# Editing a minibinder against a Bacteroidota acetyltransferase

Target, a GNAT family N-acetyltransferase from Bacteroidota: MMNFEYDIYCKDFEDLGLCELYDIMALRSEVFVVEQNCPYLDPDGKDKYCDHLMIYDVNEEKLVAYARIVPPGKSYRGYASIGRVVNSMKYRNTGLGKLLMANAIRLTKEYYPDKKIKISAQTYLSDFYQSFGFKKTGKEYLEDNIPHIAMVLD

Starting binder, a 94-residue minibinder: RRRRFHLSIRNDEDDPNEMVRVSVPKRDQEAFKRAFRRFNGGRPVRAEEDGDRVRFYMSMKDLRRDDDDDDDFDDLIILAVADAFDVRFRVRRR

A model of the two together, with the target as the first chain:
């Protein structure tokens, strides 16, 4: 068992420090653009309205997992959402993805208590989201040429 | 009003009891106390207040299952955190 120390923060956009914002954009670019080999404009105008959930490895001083909590109406009419769910490659299969989602769901329910949570999940991750109680809705579709499926948590 | 949240998890690999420390906001302490007690065989876990936070200490030695040859001891901490937040979650099976 290795020493670890993780700090989990969630802050609205205006409360982010410049380094936190830089770290978020770097991690999202590394995974969604570079690793997935998918050139697209990842900052989509929604980030300014979101709460930003961050997991830092304190020992490495590095952001290692991230998700954004999207207010009702910005991604889905009548739903809150969780998006840009990402772990740094080194930290996959360590449980941090599960920890990230547990916190994201709790905080979304706390911030938007009367709203269900809807996501656009990459299809290959549907079992992961189902383990938290998300249920598939509708058919698969392509988003940026990657298969996705909508899922809802009551 | 600004929404802020902070949770901290750390271990000490040099501790012979394999202690993991979880720092939570004081407002959440009763939920975490109940969850950690369930994962600790019904016995309370050690807790210390520090201002507006509470630190819980759990021994991973005491939380291991007999058939767990793994690897995934941190799943127990994750399950406890999820349970405290009333978020359902199942441990991955092999």
């Amino acid at each position: 068992m290795m020493n670890f120390e993780y700090d989990i923060y969630c802050k609205d956009f205006e409360d982010l420090g410049l380094c936190e914002l830089y770290d978020i954009m770097a991690l999202r670019s590394e995974v969604f653009v570079v690793e997935q080999n998918c050139p697209y404009l990842d900052p989509d105008g929604k980030d300014k309205y979101c709460d930003h959930l961050m997991i830092y490895d304190v020992n490495e001083e590095k952001l290692v997992a991230y998700a954004r909590i999207v207010p009702p109406g910005k991604s889905y009419r009548g739903y809150a959402s969780i998006g840009r769910v990402v772990n740094s490659m080194k930290y996959r299969n360590t449980g941090l993805g599960k920890l990230l989602m547990a916190n994201a769901i709790r905080l979304t329910k706390e911030y938007y208590p009367d709203k269900k949570i809807k996501i656009s999940a990459q299809t290959y991750l549907s079992d992961f989201y189902q383990s938290f109680g998300f249920k598939k809705t509708g058919k698969e579709y392509l988003e940026d040429n990657i298969p996705h499926i909508a899922m809802v948590l009551d | 009003r600004r929404r802020r949240f902070h949770l901290s998890i750390r271990n000490d690999e040099d501790d012979p009891n394999e202690m993991v420390r979880v720092s939570v906001p004081k407002r959440d302490q009763e939920a975490f106390k109940r969850a950690f007690r369930r994962f600790n065989g019904g016995r309370p876990v050690r807790a210390e207040e520090d201002g507006d936070r509470v630190r819980f200490y759990m021994s991973m030695k005491d939380l291991r299952r007999d058939d767990d040859d793994d690897d995934d001891f941190d799943d127990l901490i994750i399950l406890a955190v999820a349970d405290a937040f009333d978020v359902r979650f199942r441990v991955r099976r092999r």

The binder's first strand paired with the target strand around Tyr6 to Cys10. Its second helix and the following loop covered a helical surface running from target Gly95 to Arg106, along with Phe132, while binder arginines met target Asp15, Asp51 and Glu110.

All structures and outcomes here came from computational prediction, not from experiment. Each mutant was compared with the incumbent, the best design up to that point.

## N11G and D28Y

Binder Asn11 hydrogen-bonded to the backbone of target Met2 and Phe4, and binder Asp28 grazed target Arg106. Together, the edits were predicted to boost binding greatly, and the mutant became the incumbent.

Gly11 made a backbone hydrogen bond to target Glu5, and Tyr28 hydrogen-bonded to target Glu110. Replacing a carboxylate near Glu110 with a hydrogen-bond donor may have helped, but the edits' contributions could not be separated.

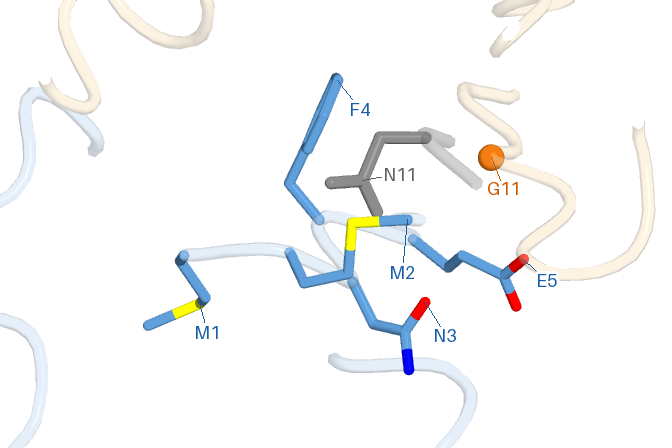
N11G beside target Met1 to Glu5, with the old side chain gray, the new one orange and target residues blue. In every panel, a dashed line is a polar contact in that particular model; the text counts only contacts that most of the models share.

## Y28P and I77V

Binder Tyr28 bonded to target Glu110, and binder Ile77 rested against target Phe4. Predicted affinity decreased sharply.

Neither replacement kept a steady contact, and binder Arg27 lost its salt bridge to Glu110. Proline may have distorted the first helix, while valine was probably too short to reach Phe4.

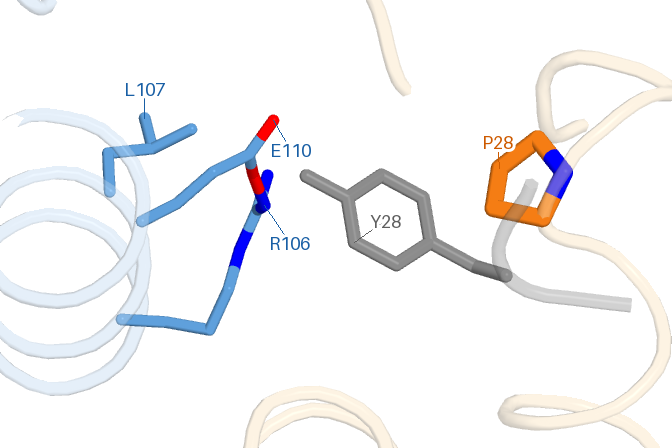
Y28P with target Arg106, Leu107 and Glu110.

## R2H and F5Y

Binder Arg2 had no stable partner, whereas binder Phe5 paired with the backbone of target Cys10 and nestled against Asn103 and Leu107. The modelled interface deteriorated severely.

No reliable binding arrangement emerged. Tyrosine's hydroxyl may have suited that largely nonpolar niche poorly, though R2H could have contributed.

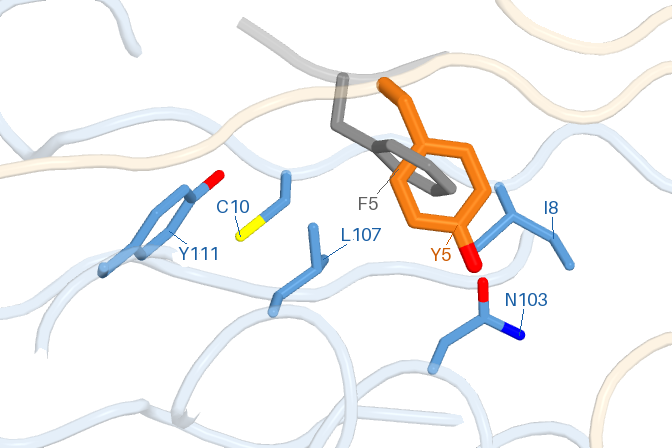
F5Y, superposed on the incumbent's pose, near target Cys10, Asn103 and Leu107.

## F85N and R90H

Binder Phe85 lay across target Asn103 and Arg106, and binder Arg90 shared a backbone hydrogen bond with target Ser131. This pair was predicted to impair binding substantially.

The binder's placement became uncertain. Histidine could in principle retain a backbone bond, making the lost aromatic ring the likelier cause.

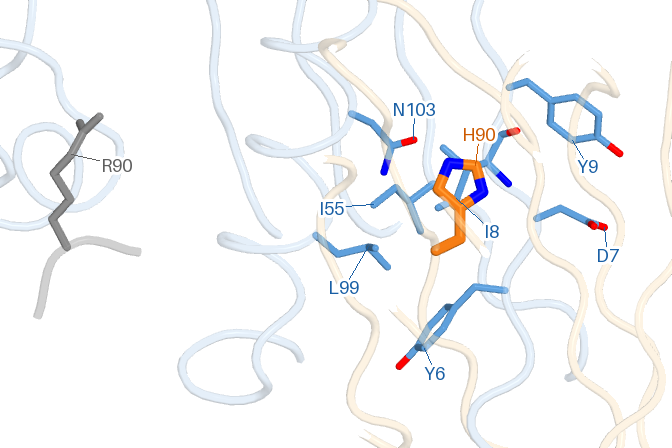
R90H, superposed on the incumbent's pose, with target Tyr6 to Tyr9, Leu99 and Asn103.

## R3I and L7Y

Binder Arg3 formed a salt bridge with target Asp51 and touched Tyr111 and Tyr112. Binder Leu7 paired with and leaned on target Ile8. A large decrease in predicted affinity followed.

The complex could not be modelled with confidence. Isoleucine could not supply arginine's charge, and tyrosine may have crowded the paired strands.

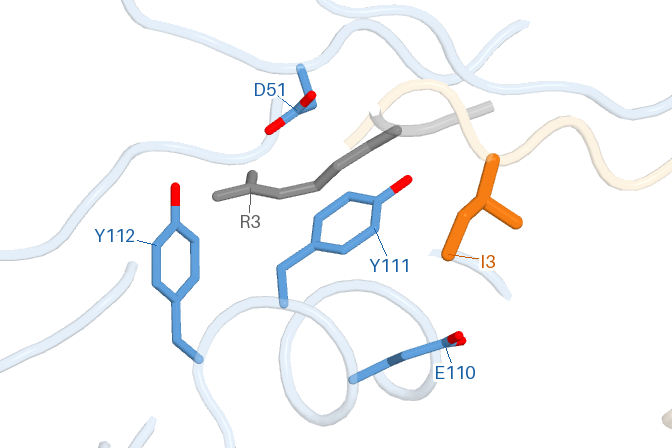
R3I among target Asp51, Glu110, Tyr111 and Tyr112.

## R4H and R27K

Binder Arg4 and Arg27 made salt bridges to target Asp15 and Glu110, respectively. The edits were predicted to diminish binding.

Lys27 preserved its bridge, His4 offered Asp15 a hydrogen bond instead, and binder Arg3 and Arg10 lost hydrogen bonds to target Tyr6 or Tyr112. Several small polar losses may have added up.

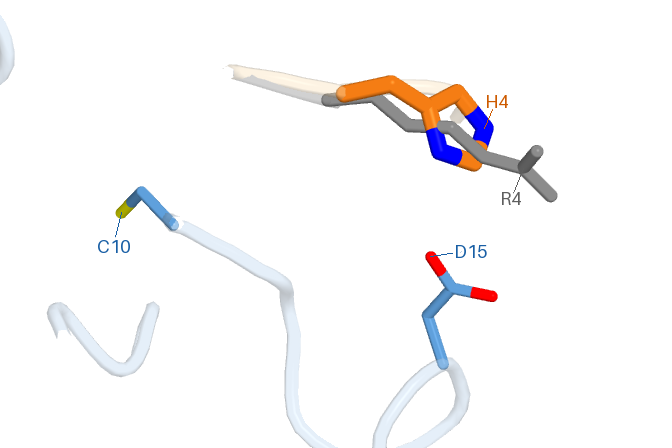
R4H near target Cys10 and Asp15.

## F73I and F85T

Binder Phe73 touched target Phe4, and binder Phe85 covered target Asn103 and Arg106. Predicted affinity decreased steeply.

No dependable pose was found. Two smaller, β-branched residues probably covered less target surface and suited the second helix less well.

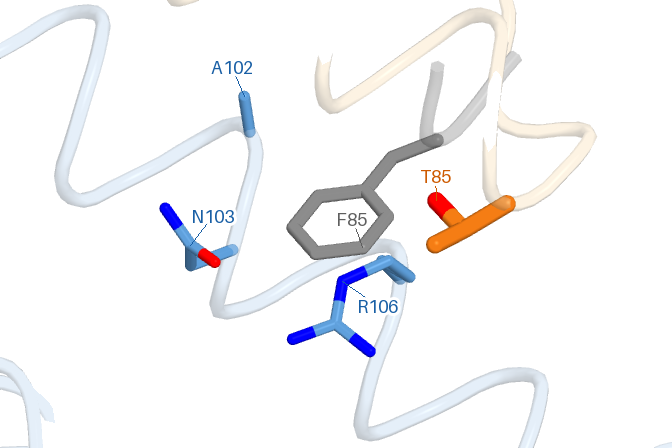
F85T beside target Ala102, Asn103 and Arg106.

## F5P and F85R

Binder Phe5 paired with target Cys10, while binder Phe85 sat against target Asn103 and Arg106. Replacing both was predicted to impair binding severely.

The docking geometry was unresolved. Proline lacks the backbone NH used in strand pairing, and Arg85 would bring positive charge toward Arg106, so either could have been responsible.

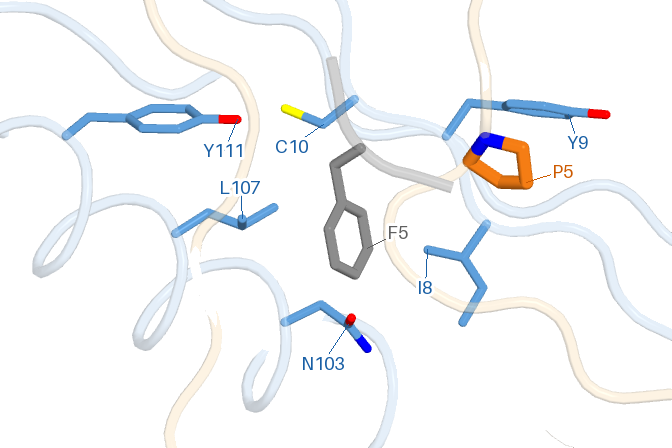
F5P, superposed on the incumbent's pose, near target Ile8 to Cys10 and Leu107.

## R1E and S8T

Binder Arg1 had no lasting contact, and binder Ser8 only brushed target Tyr6 and Asp7. Predicted affinity was essentially unchanged, and the incumbent stayed.

Glu1 remained free, and Thr8 brushed the same residues. The bonds from binder Arg4 to target Asp15 and binder Arg3 to target Tyr112 disappeared, suggesting that neither was indispensable.

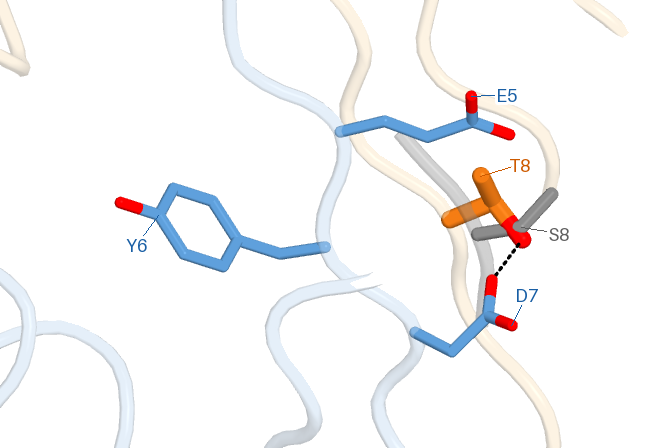
S8T alongside target Glu5, Tyr6 and Asp7.

## Y28K and F89V

Binder Tyr28 hydrogen-bonded to target Glu110, and binder Phe89 lay against target Lys98 and Phe132. The modelled interface deteriorated greatly.

The mutant lacked a trustworthy pose. Lysine could in principle pair with Glu110, but valine probably could not span the surface that phenylalanine had covered.

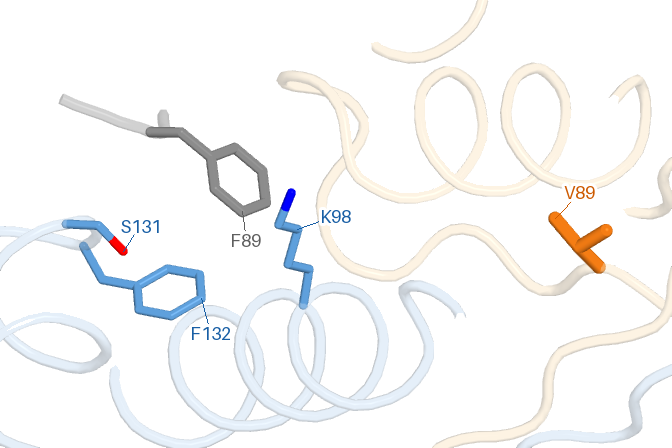
F89V, superposed on the incumbent's pose, with target Lys98, Ser131 and Phe132.

## R3W and F85S

Binder Arg3 bridged to target Asp51, and binder Phe85 contacted target Asn103 and Arg106. These edits were predicted to diminish binding by a wide margin.

The binder shifted. Trp3 took over the backbone pairing with target Cys10 from binder Phe5 and touched Leu107, while Ser85 retained only Arg106. The strand had apparently slipped into a less favorable register.

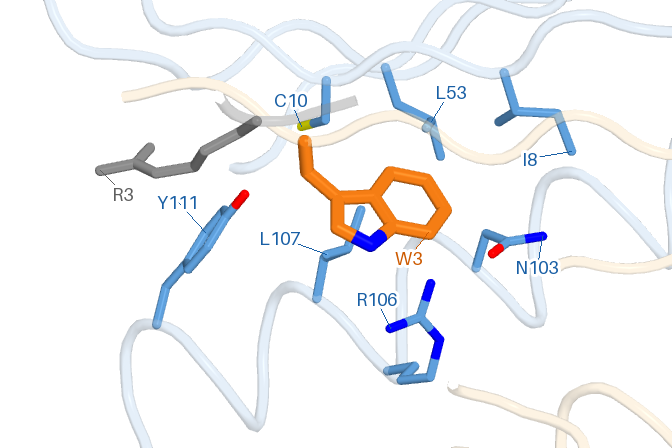
R3W near target Ile8, Cys10 and Leu107, with the incumbent superposed on the mutant's pose.

## E13P and V81L

Binder Glu13 skimmed target Met2, and binder Val81 rested on target Leu99. Predicted affinity decreased heavily.

Pro13 settled against Met2, and Leu81 still met Leu99, so the contacts did not explain the result.

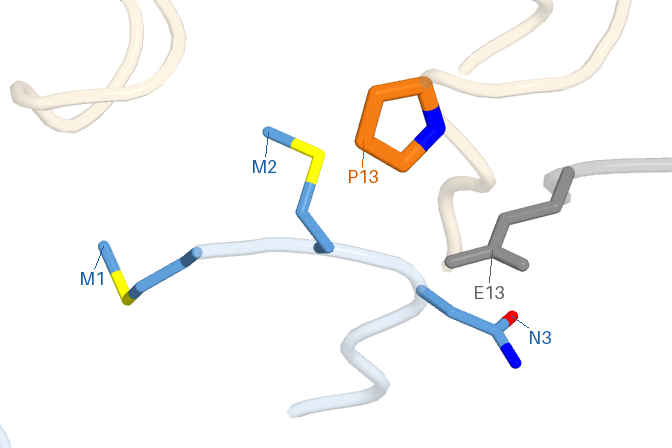
E13P near target Met1 to Asn3, with the incumbent superposed on the mutant's pose.

## G11I and E18I

Binder Gly11 made a backbone hydrogen bond to target Glu5, while binder Glu18 had no consistent partner. The modelled interface improved, and this mutant became the incumbent.

Ile11 kept that bond and added side-chain contact with target Phe4 and Glu5. Ile18 made no steady contact. A strand-favoring, nonpolar residue at position 11 was the likelier source of the gain, although it was not tested alone.

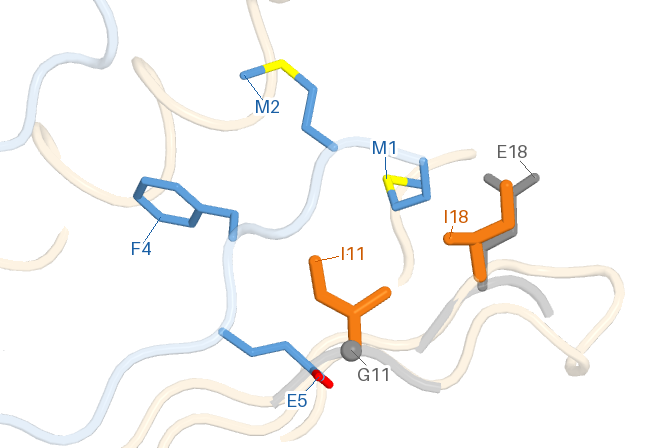
G11I and E18I with target Met1, Met2, Phe4 and Glu5.

## I18A and F85R

Binder Ile18 had no regular target contact, and binder Phe85 lay over target Asn103 and Arg106. The pair was predicted to impair binding drastically.

The binder could not be placed reliably. With position 18 outside the contact surface, suspicion fell mainly on exchanging an aromatic ring for a positive charge beside Arg106.

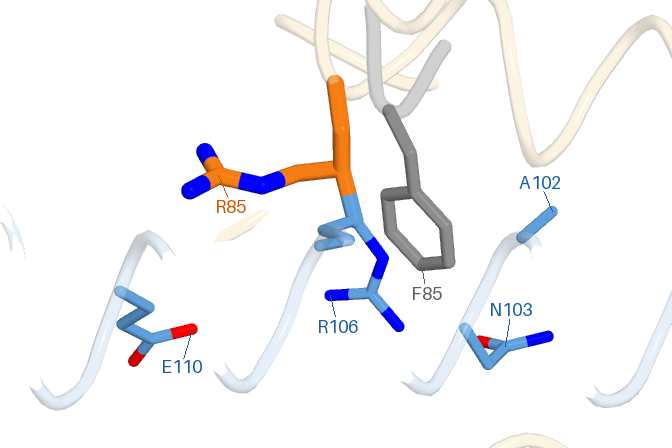
F85R among target Ala102, Asn103, Arg106 and Glu110.

## R4N and F85T

Binder Arg4 formed a salt bridge with target Asp15, and binder Phe85 covered target Asn103 and Arg106. Predicted affinity decreased.

Asn4 only grazed Asp15, while Thr85 touched Asn103 and bonded to Arg106 through its backbone. Binder Phe5, Ile9 and Ile78 each lost a contact, suggesting looser packing. The loss was milder than when F85T accompanied F73I, though the incumbents also differed.

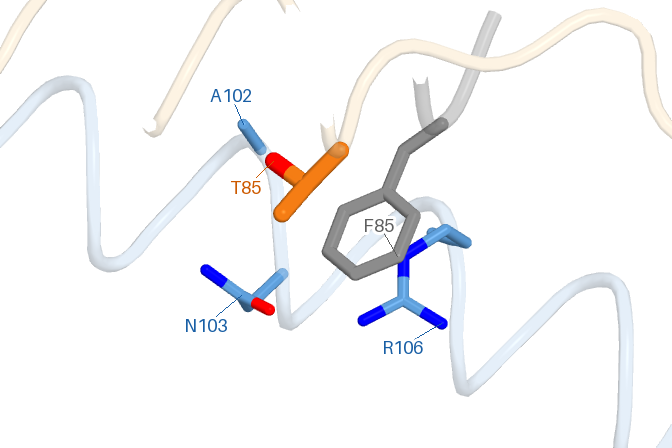
F85T with target Ala102, Asn103 and Arg106.

## R3W and I11K

Binder Arg3 engaged target Asp51, Tyr111 and Tyr112, and binder Ile11 lay against target Phe4 and Glu5. The modelled interface deteriorated sharply.

Trp3 made only glancing contact with target Cys10 and Tyr111, as did Lys11 with target Asn3. Binder Ile77 and Ile78 also lost Phe4. Both ends of the strand had probably been weakened.

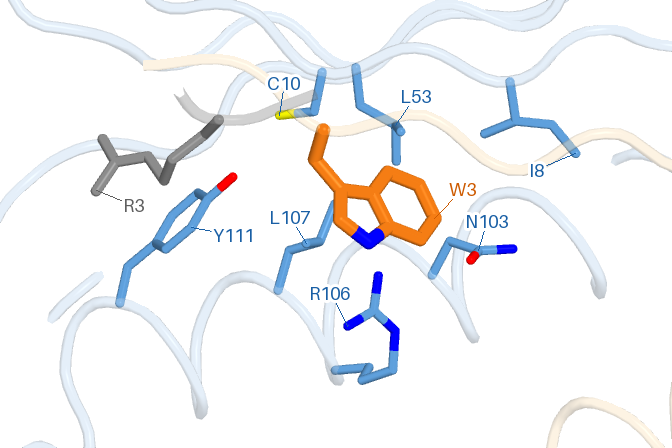
R3W near target Cys10 and Tyr111, with the incumbent superposed on the mutant's pose.

## What this target wants from a binder

The best design carried N11I, E18I and D28Y. Its interface was modelled with confidence, and its predicted affinity was far above that of the start.

Final sequence: RRRRFHLSIRIDEDDPNIMVRVSVPKRYQEAFKRAFRRFNGGRPVRAEEDGDRVRFYMSMKDLRRDDDDDDDFDDLIILAVADAFDVRFRVRRR

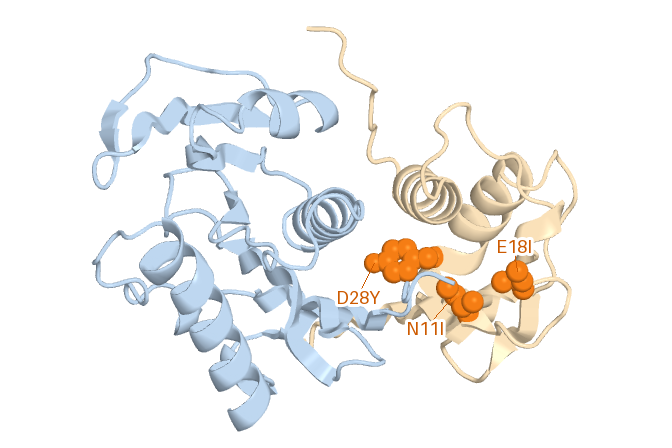
The final complex, with the target pale blue, the binder pale orange and side chains that differ from the start as orange spheres.

Because edits came in pairs, preferences at single positions remained inferences. The predictions favored a binder strand paired along target Glu5 to Cys10, with Phe5 near target Leu107, Leu7 against target Ile8, and nonpolar Ile11 beside target Phe4.

On the helical surface, they favored aliphatic binder residues at 77, 78 and 81, covering target Phe4 and Leu99. Aromatic rings suited binder position 85, over target Asn103 and Arg106, and position 89, against target Lys98 and Phe132. Around the rim, they favored binder Arg3 for target Asp51, and a cation at 27 with hydrogen-bonding Tyr28 for target Glu110. Binder Arg4, opposite target Asp15, appeared helpful but less critical.

The predictions argued against proline within the pairing strand or first helix, nonpolar replacements for binder Arg3, and small or polar substitutes for the contacting phenylalanines. Every mutant that gave up Phe85 was predicted to bind more weakly.